# Side-chain substitutions in a minibinder against Spiroplasma dUTP diphosphatase

The target, dUTP diphosphatase from Spiroplasma, has the sequence: MLKPEILHFLAQQQRRLDDFIYKKKNIKFDSTISNKKIIAFFVELGEFINEEKSFKFWSQKPSSERSVLLEEYIDGIHFIVSIGNEVGYNFLEYPAATFNKNLSIEIIYFNIIQSLASYILDKTVFNYQNLLRDFLTISQAFDFTEEEIIGAYNKKNKINFNRQEENY

The starting binder has 78 residues: MTKEEKFKKAYEKAEKLADKLEPGTAEFLDKLVEIIEEAFPEDDEEDSTYFAIAYRRIVRDFVDPNGPAARRRRRRRR

A model of the two together, with the target as the first chain:
């Protein structure tokens, strides 16, 4: 389970990146950008599901390698913490949650989709917290460690900074 | 300096920081990030990995109520 201090770290690094991008690209934040972040999160969730592969009842292919799953998960984390920063969520107040080991992966995905829909309809801190909790359940289901998440996040974040500097 | 020596120095700076700022507050954590970034500044996989280890270890030790640094600091205050 990701502790609030880890979530705080991720959110602060995401704020640095987002502020850099907005300034570099001369982007004014507005509701259009907010909606695009939500769509991007949904796309990244779909890419994780596509690499995880359990929905493919017609196939016997196993899930992709752990490193690929982690990379897709980190892409989703970038957007969900960016959304949390936008809504003013205080990650240090993220409540401790118990992981239900009996949840199937399909139920985990359905919970995320439902909480995402609720957040889209009413963008409150409460609805954001439910979406965050549901998305973070993936890290518990796949045993992604805090060190793996911090490390992969930092690596991807540095790549994202470098790409922005190189794309005039 | 070796990565272990860099970690040890960062840990010592975190101890001093904890004298000034309550561990687990946003201010403490943000300053801690600065300390660890100074120790592991390179844009490569090695420093990114050591950063992750250091941040998680120091948070565990200072912020978790059962962490060794948290326990030592409570005893000094009694």
């Amino acid at each position: 389970m990701l502790k609030p201090e880890i979530l705080h770290f991720l959110a602060q690094q995401q704020r640095r990146l987002d502020d850099f991008i907005y300034k570099k690209k001369n982007i004014k934040f507005d509701s259009t950008i907010s909606n695009k972040k939500i769509i991007a999160f949904f796309v990244e969730l779909g890419e994780f599901i596509n690499e995880e592969k359990s929905f493919k009842f017609w196939s016997q292919k196993p899930s992709s390698e752990r490193s690929v799953l982690l990379e897709e998960y980190i892409d989703g984390i970038h957007f969900i913490v960016s959304i949390g920063n936008e809504v003013g969520y205080n990650f240090l107040e993220y409540p401790a949650a118990t992981f239900n080991k009996n949840l199937s992966i399909e139920i985990i995905y359905f919970n995320i989709i439902q909480s995402l829909a609720s957040y889209i309809l009413d963008k409150t801190v409460f609805n954001y917290q439910n979406l965050l909790r549901d998305f973070l359940t993936i890290s518990q289901a796949f045993d992604f460690t805090e060190e793996e998440i911090i490390g992969a996040y930092n690596k991807k974040n540095k790549i994202n900074f470098n790409r922005q500097e190189e794309n005039y | 300096m070796t990565k272990e020596e860099k970690f040890k120095k960062a840990y010592e700076k975190a101890e001093k920081l904890a004298d000034k700022l309550e561990p687990g507050t946003a201010e403490f954590l943000d300053k801690l990030v600065e300390i660890i970034e100074e120790a592991f500044p390179e844009d490569d996989e090695e420093d990114s990995t050591y950063f992750a280890i250091a941040y998680r270890r120091i948070v565990r030790d200072f912020v978790d109520p059962n962490g060794p640094a948290a326990r030592r600091r409570r005893r000094r205050r009694r």

The site on the target is helical. One side presents Glu5, Ile6, His8, Phe9, Gln12, Gln13, Arg16 and Leu92; the other presents Glu146, Glu147, Ile150, Gly151, Asn154, Lys155 and Lys158. The binder meets it with helices 2 and 3 and the loop between them.

All structures, and all gains or losses in binding, are computed rather than measured. Each variant is made from the baseline, the best design up to that point, and compared with it. Substitutions are always in the binder.

Variant 1 combines Gly24Met, Leu29His and Glu45Trp. Gly24, in a loop, grazes the target's Leu92, while Leu29 in helix 2 packs against target Glu5, His8 and Leu92. Glu45 in helix 3 forms a salt bridge with target Lys155. The predicted result is a major setback. No reliable bound structure emerges, so new contacts cannot be assigned. Losing either the leucine's packing or the salt bridge could be responsible.

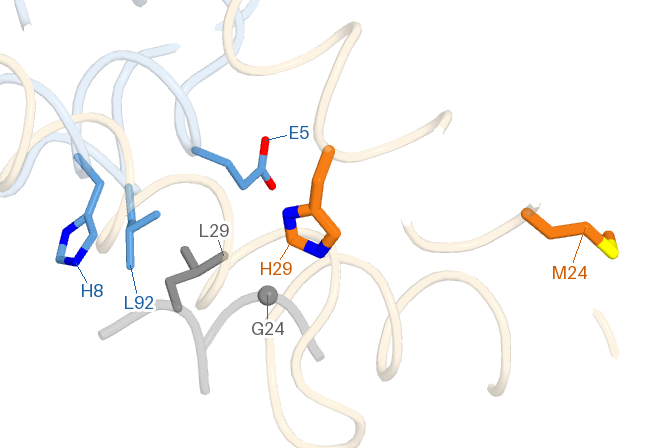
Leu29His and Gly24Met, overlaid on the baseline pose near target Glu5, His8 and Leu92, with old side chains gray, new ones orange and target residues blue. Here and below, any dashes link polar atoms that lie close in one sampled model; only those that persist from model to model count as bonds in the text.

Variant 2 pairs Leu29Pro with Tyr55Leu. Leu29 lies against target Glu5, His8 and Leu92. Tyr55, in helix 3, packs on target Ile6 and Phe9 and hydrogen-bonds to the backbone of Glu5. This variant is predicted to be a far weaker binder than the baseline, and its placement is uncertain. Proline tends to disrupt helices and leucine cannot supply tyrosine's hydrogen bond, so both changes are suspect.

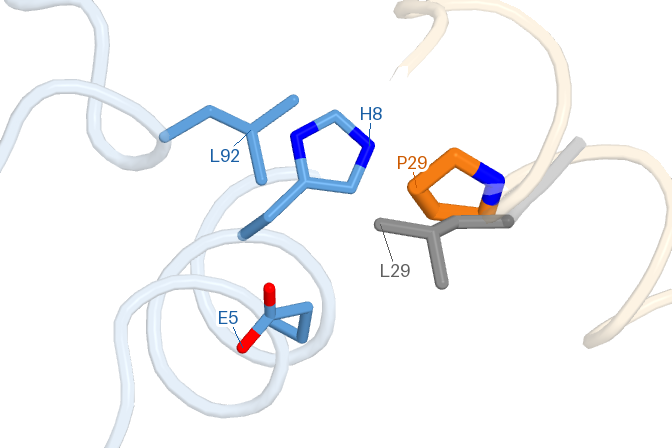
Leu29Pro, overlaid on the baseline pose, with target Glu5, His8 and Leu92.

Variant 3 introduces Val33Thr and Arg56Val. Val33 in helix 2 rests on the target's Phe9. Arg56 in helix 3 packs against target Glu146 and Glu147, forming a salt bridge with the former. With these substitutions, the binder is expected to outbind the baseline by a wide margin. Thr33 and Val56 keep the packing partners, the salt bridge disappears, and Tyr55 gains contact with target Ile150. A compact residue at 56 may let helix 3 settle more snugly, although the two effects cannot be separated. Both are carried forward.

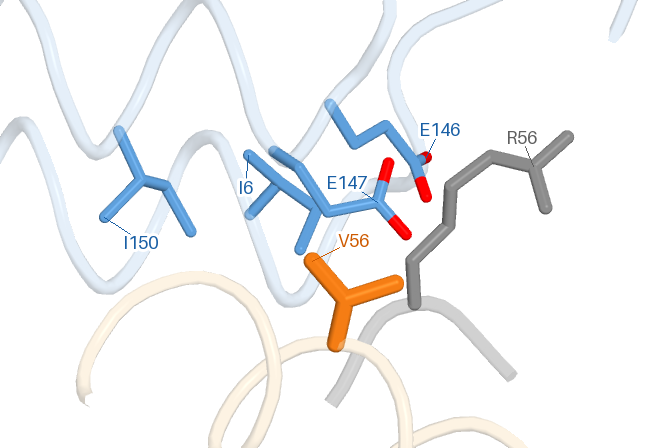
Arg56Val with target Ile6, Glu146, Glu147 and Ile150.

Variant 4 carries Glu34Arg, Ala52Val and Tyr55Val. Glu34 in helix 2 has no lasting target contact. In helix 3, Ala52 sits against target Glu147 and Ile150, and Tyr55 touches Glu5, Ile6, Phe9 and Ile150. This form is predicted to grip the target much less tightly, with no dependable bound structure. Valine probably cannot span the surface the tyrosine covers, and it may crowd position 52.

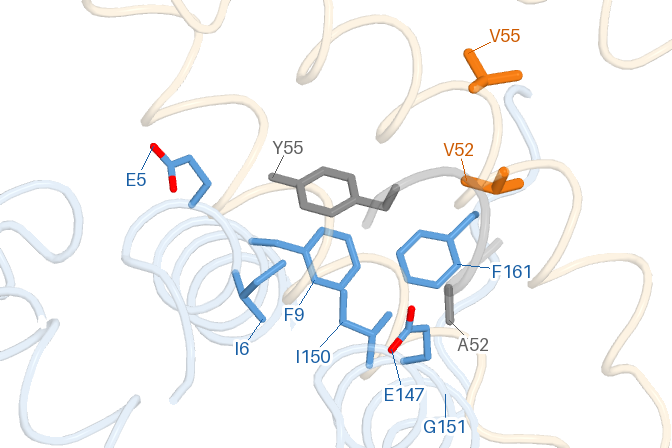
Tyr55Val and Ala52Val, overlaid on the baseline pose, with target residues including Ile6, Phe9, Glu147 and Ile150.

Variant 5 makes Ala52Ser and Val56Glu. Ala52 contacts target Glu147 and Ile150, and Val56 contacts Glu146 and Glu147. On this prediction, the pair would make binding much weaker. Ser52 keeps Ile150 and hydrogen-bonds to the backbone of target Gly151, but Glu56 brings a negative charge close to both target glutamates. The binder's Phe51 and Tyr55 lose Ile150. Charge repulsion is the likeliest cause, though the serine may contribute.

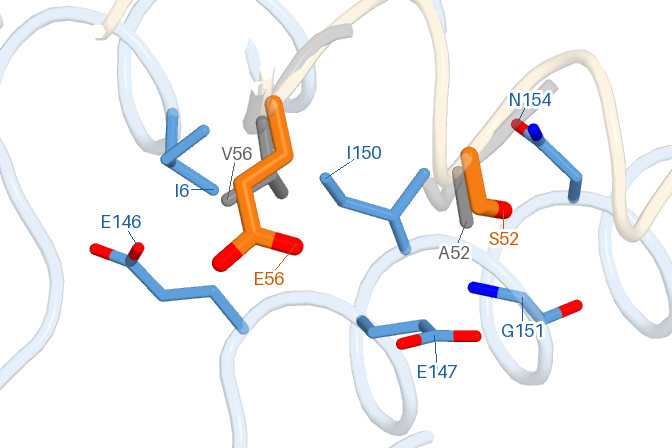
Ala52Ser and Val56Glu with target residues including Glu146, Glu147, Ile150 and Gly151.

Variant 6 is Glu37Leu alone. Glu37, in helix 2, forms a salt bridge with the target's Arg16. The modeled complex suggests that binding is essentially unchanged. Leu37 makes no persistent contact, so the bridge appears to add little, as is common when water competes for charged groups. The baseline keeps Glu37.

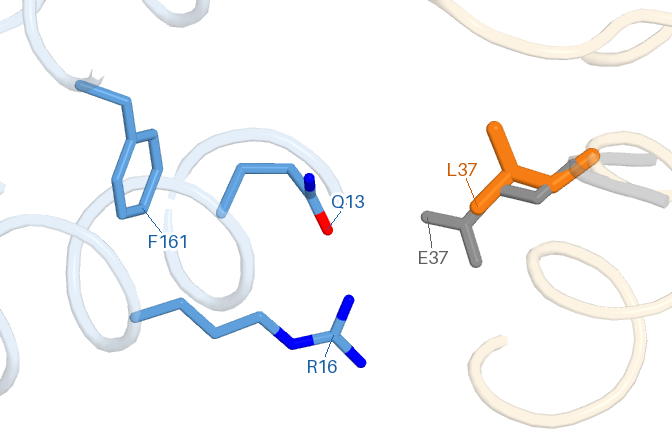
Glu37Leu with target Gln13, Arg16 and Phe161.

Variant 7 is Ala52Tyr, replacing the methyl group that sits against target Glu147 and Ile150. The prediction is a large setback. Tyr52 packs on target Phe9, Ile150 and Asn154 and hydrogen-bonds to Asn154, but the binder shifts. Its Thr33 loses Phe9, and its Phe51 and Tyr55 lose Ile150. The ring seems too large for this position, making its own contacts at its neighbors' expense.

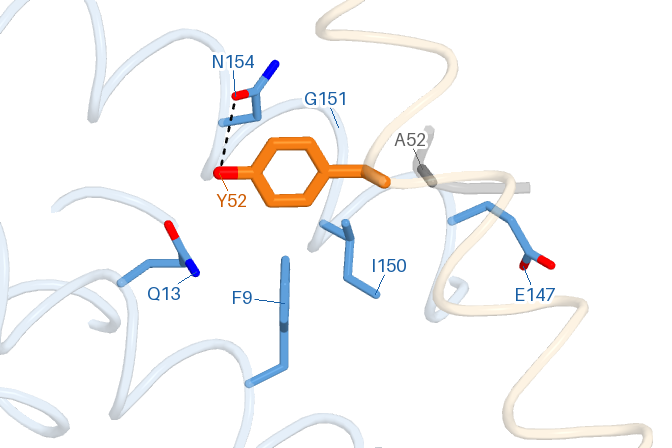
Ala52Tyr with target residues including Phe9, Ile150 and Asn154.

Variant 8 joins Ala26Val and Ser48Val. Ala26 in helix 2 only brushes target His8 and Leu92, as Ser48 in helix 3 does Gly151. The variant is a weaker predicted binder than the baseline. Val26 now packs on His8 and Val48 on Gly151, so the contacts do not account for the loss.

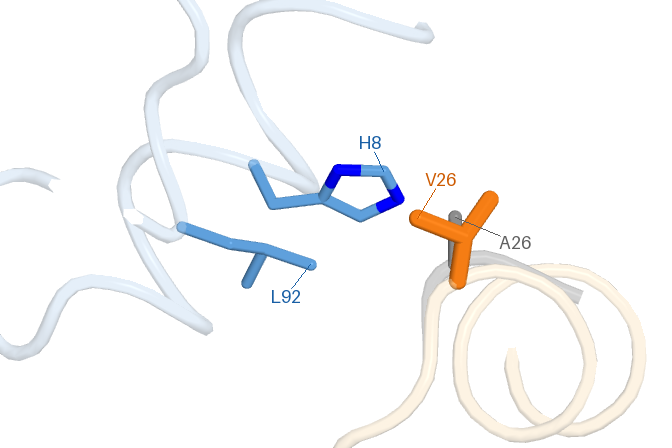
Ala26Val with target His8 and Leu92.

Variant 9 combines Ala26Gln, Leu29His and Val59His. Ala26 and Leu29 face target His8 and Leu92, while Leu29 and Val59, the latter in helix 3, both pack on target Glu5. With these changes, the binder is expected to fall far short of the baseline. The model finds no convincing placement. Every replacement of Leu29 so far has ended this way, suggesting that its nonpolar packing matters, though it has never been changed alone.

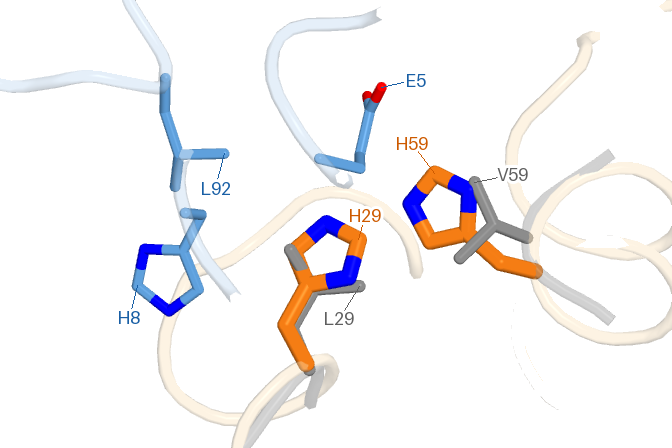
Leu29His and Val59His, overlaid on the baseline pose, with target Glu5, His8 and Leu92.

Variant 10 introduces Thr33Met and Glu34Met. Thr33 rests on target Phe9, and Glu34 has no steady partner on the target. This form grips less tightly in the prediction. Met33 reaches target His8, Phe9 and Gln12, while Met34 stays out of contact. The binder's Glu42 gains a backbone hydrogen bond to Lys158, but its Phe51 loses Ile150 and its Ala52 loses Glu147. The longer side chain at 33 may unseat helix 3.

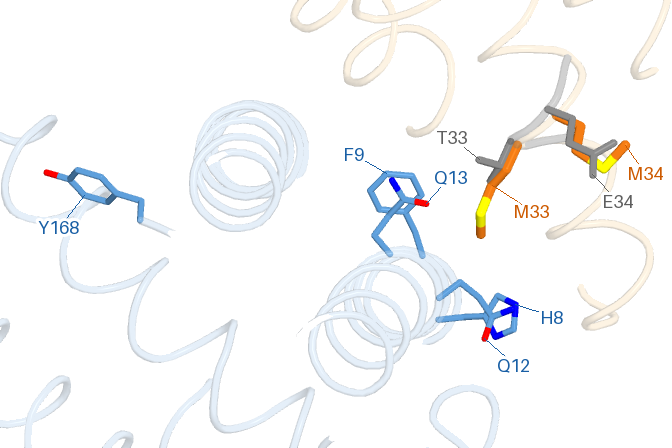
Thr33Met and Glu34Met with target residues including His8, Phe9 and Gln12.

Variant 11 is Ser48Ile, at the serine that skims the target's Gly151. On this prediction, the substitution would make binding stronger. Ile48 packs on both Gly151 and Lys155. Glycine leaves room on a helix surface, and isoleucine plausibly fills it while reaching the lysine's hydrocarbon stem. The valine in variant 8 reached only Gly151, and may also have been held back by Ala26Val. Ile48 joins the baseline.

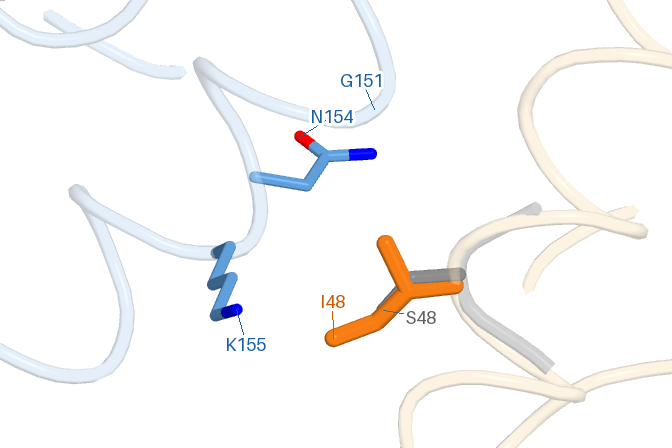
Ser48Ile with target Gly151, Asn154 and Lys155.

Variant 12 carries Glu37Asp, Ile53Val and Val56Leu. Glu37 pairs with target Arg16, Ile53 in helix 3 lightly touches Glu147, and Val56 packs on Glu146 and Glu147. The modeled complex suggests much looser binding. Asp37 keeps the salt bridge, Val53 loses contact, and Leu56 additionally reaches target Ile6 and Ile150. Meanwhile the binder's Ala52 loses Glu147 and its Asp43 loses Lys158. Leucine's extra bulk may prop the helix away.

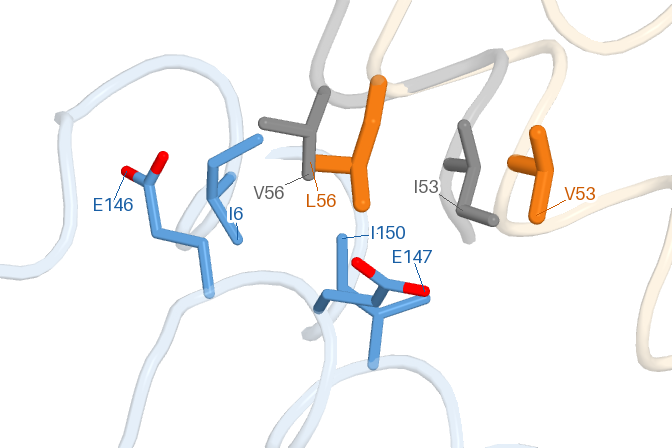
Val56Leu and Ile53Val with target Ile6, Glu146, Glu147 and Ile150.

Variant 13 pairs Asp30Arg with Thr33Glu. Asp30, in helix 2, hydrogen-bonds to target His8 and packs on Gln12; Thr33 touches Phe9. The predicted outcome is a severe setback. Arg30 finds no stable partner. Glu33 keeps Phe9, hydrogen-bonds to target Gln13 and takes Arg16 from the binder's Glu37. The binder's Glu42 and Glu45 gain contacts, but its Leu29 loses Leu92 and its Asp43 stops packing on Lys158. The new polar bonds apparently fail to repay the disruption around helix 2.

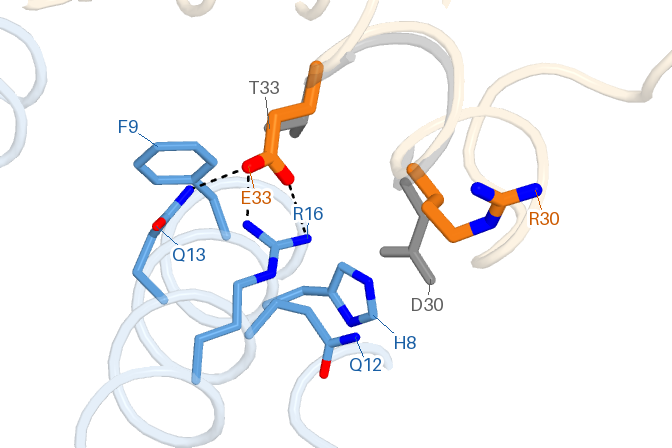
Thr33Glu and Asp30Arg with target His8, Phe9, Gln12, Gln13 and Arg16.

Variant 14 makes Lys3Ser, Asp43Asn and Arg74Ala. Lys3 in helix 1 and Arg74 in helix 4 have no regular target contact. Asp43, in the loop, packs on target Lys158 and forms a salt bridge with it. The variant is predicted to be a stronger binder than the baseline. Asn43 keeps the packing and trades the bridge for a hydrogen bond, while Ser3 and Ala74 remain out of contact. These contacts offer no clear explanation for the gain. All three are retained.

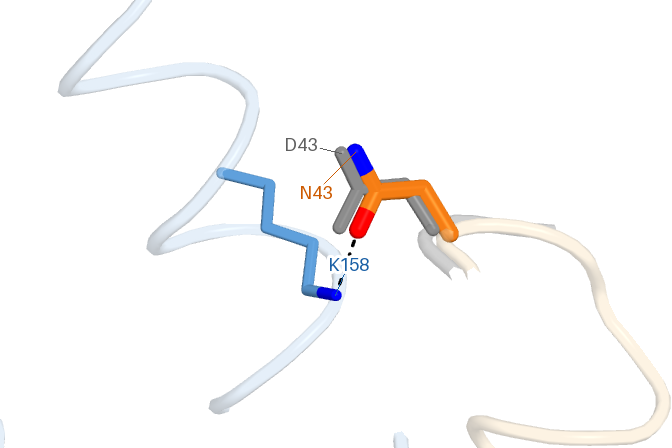
Asp43Asn with target Lys158.

Variant 15 combines Thr33Ile, Glu37Gln and Val56Leu. The original residues contact target Phe9, Arg16 and the Glu146–Glu147 pair, respectively. With these substitutions, the binder is expected to underperform the baseline badly. Ile33 adds Gln12, Gln37 scarcely meets Arg16, and Leu56 again reaches Ile6 and Ile150. The binder's Asp30 loses its packing on Gln12, Phe51 loses Ile150, and Ala52 loses Glu147. That last loss recurs from variant 12, pointing toward crowding by Leu56, though Ile33 may share responsibility.

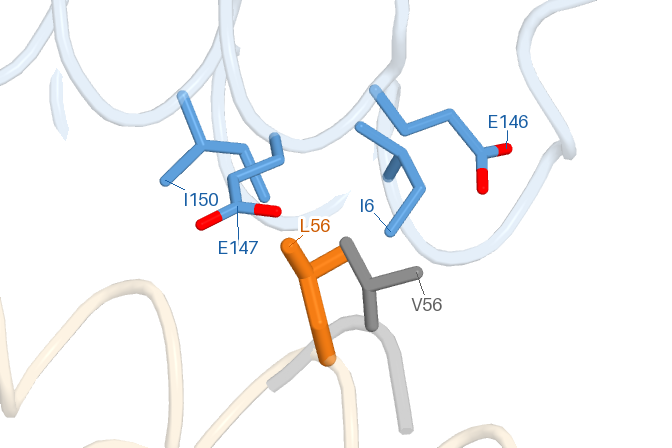
Val56Leu with target Ile6, Glu146, Glu147 and Ile150.

The best design is variant 14, which carries Lys3Ser, Val33Thr, Asp43Asn, Ser48Ile, Arg56Val and Arg74Ala. Its interface is modeled with confidence, and its predicted binding is far better than that of the starting design.

Its sequence is: MTSEEKFKKAYEKAEKLADKLEPGTAEFLDKLTEIIEEAFPENDEEDITYFAIAYVRIVRDFVDPNGPAARRRARRRR

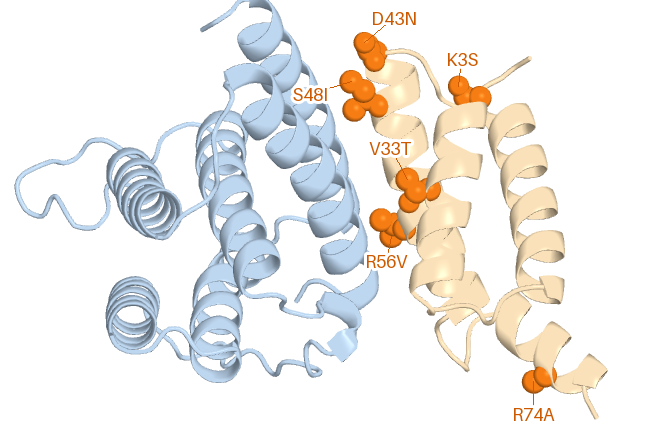
The final complex, with the target pale blue, the binder pale orange and the side chains that differ from the start as orange spheres.

Against this target, the predictions favor a closely fitted, largely nonpolar core. The binder's aromatic Phe51 and Tyr55 cover target Phe9 and Ile150, with the tyrosine also bonding to the Glu5 backbone. Leu29 packs on target Glu5, His8 and Leu92, and Val59 and Val63 also meet Glu5. Around this core, the favored binder residues are compact: Thr33 against Phe9, Ala52 against Ile150, and Val56 beside the two target glutamates. Position 48 benefits from a larger nonpolar side chain, isoleucine, over target Gly151 and Lys155.

Polar contacts complete the interface, with binder Asp30 meeting target His8 and Gln12, Asn43 meeting Lys158, and Glu45 meeting Lys155. The salt bridge to target Arg16 appears dispensable. The predictions argue against bulk at position 52 and, less firmly because those changes came in combination, against larger residues at 33 and 56, negative charge at 56, and replacing Leu29 or Tyr55. Above all, they disfavor new contacts that pull helix 3 off the target's Glu147 and Ile150.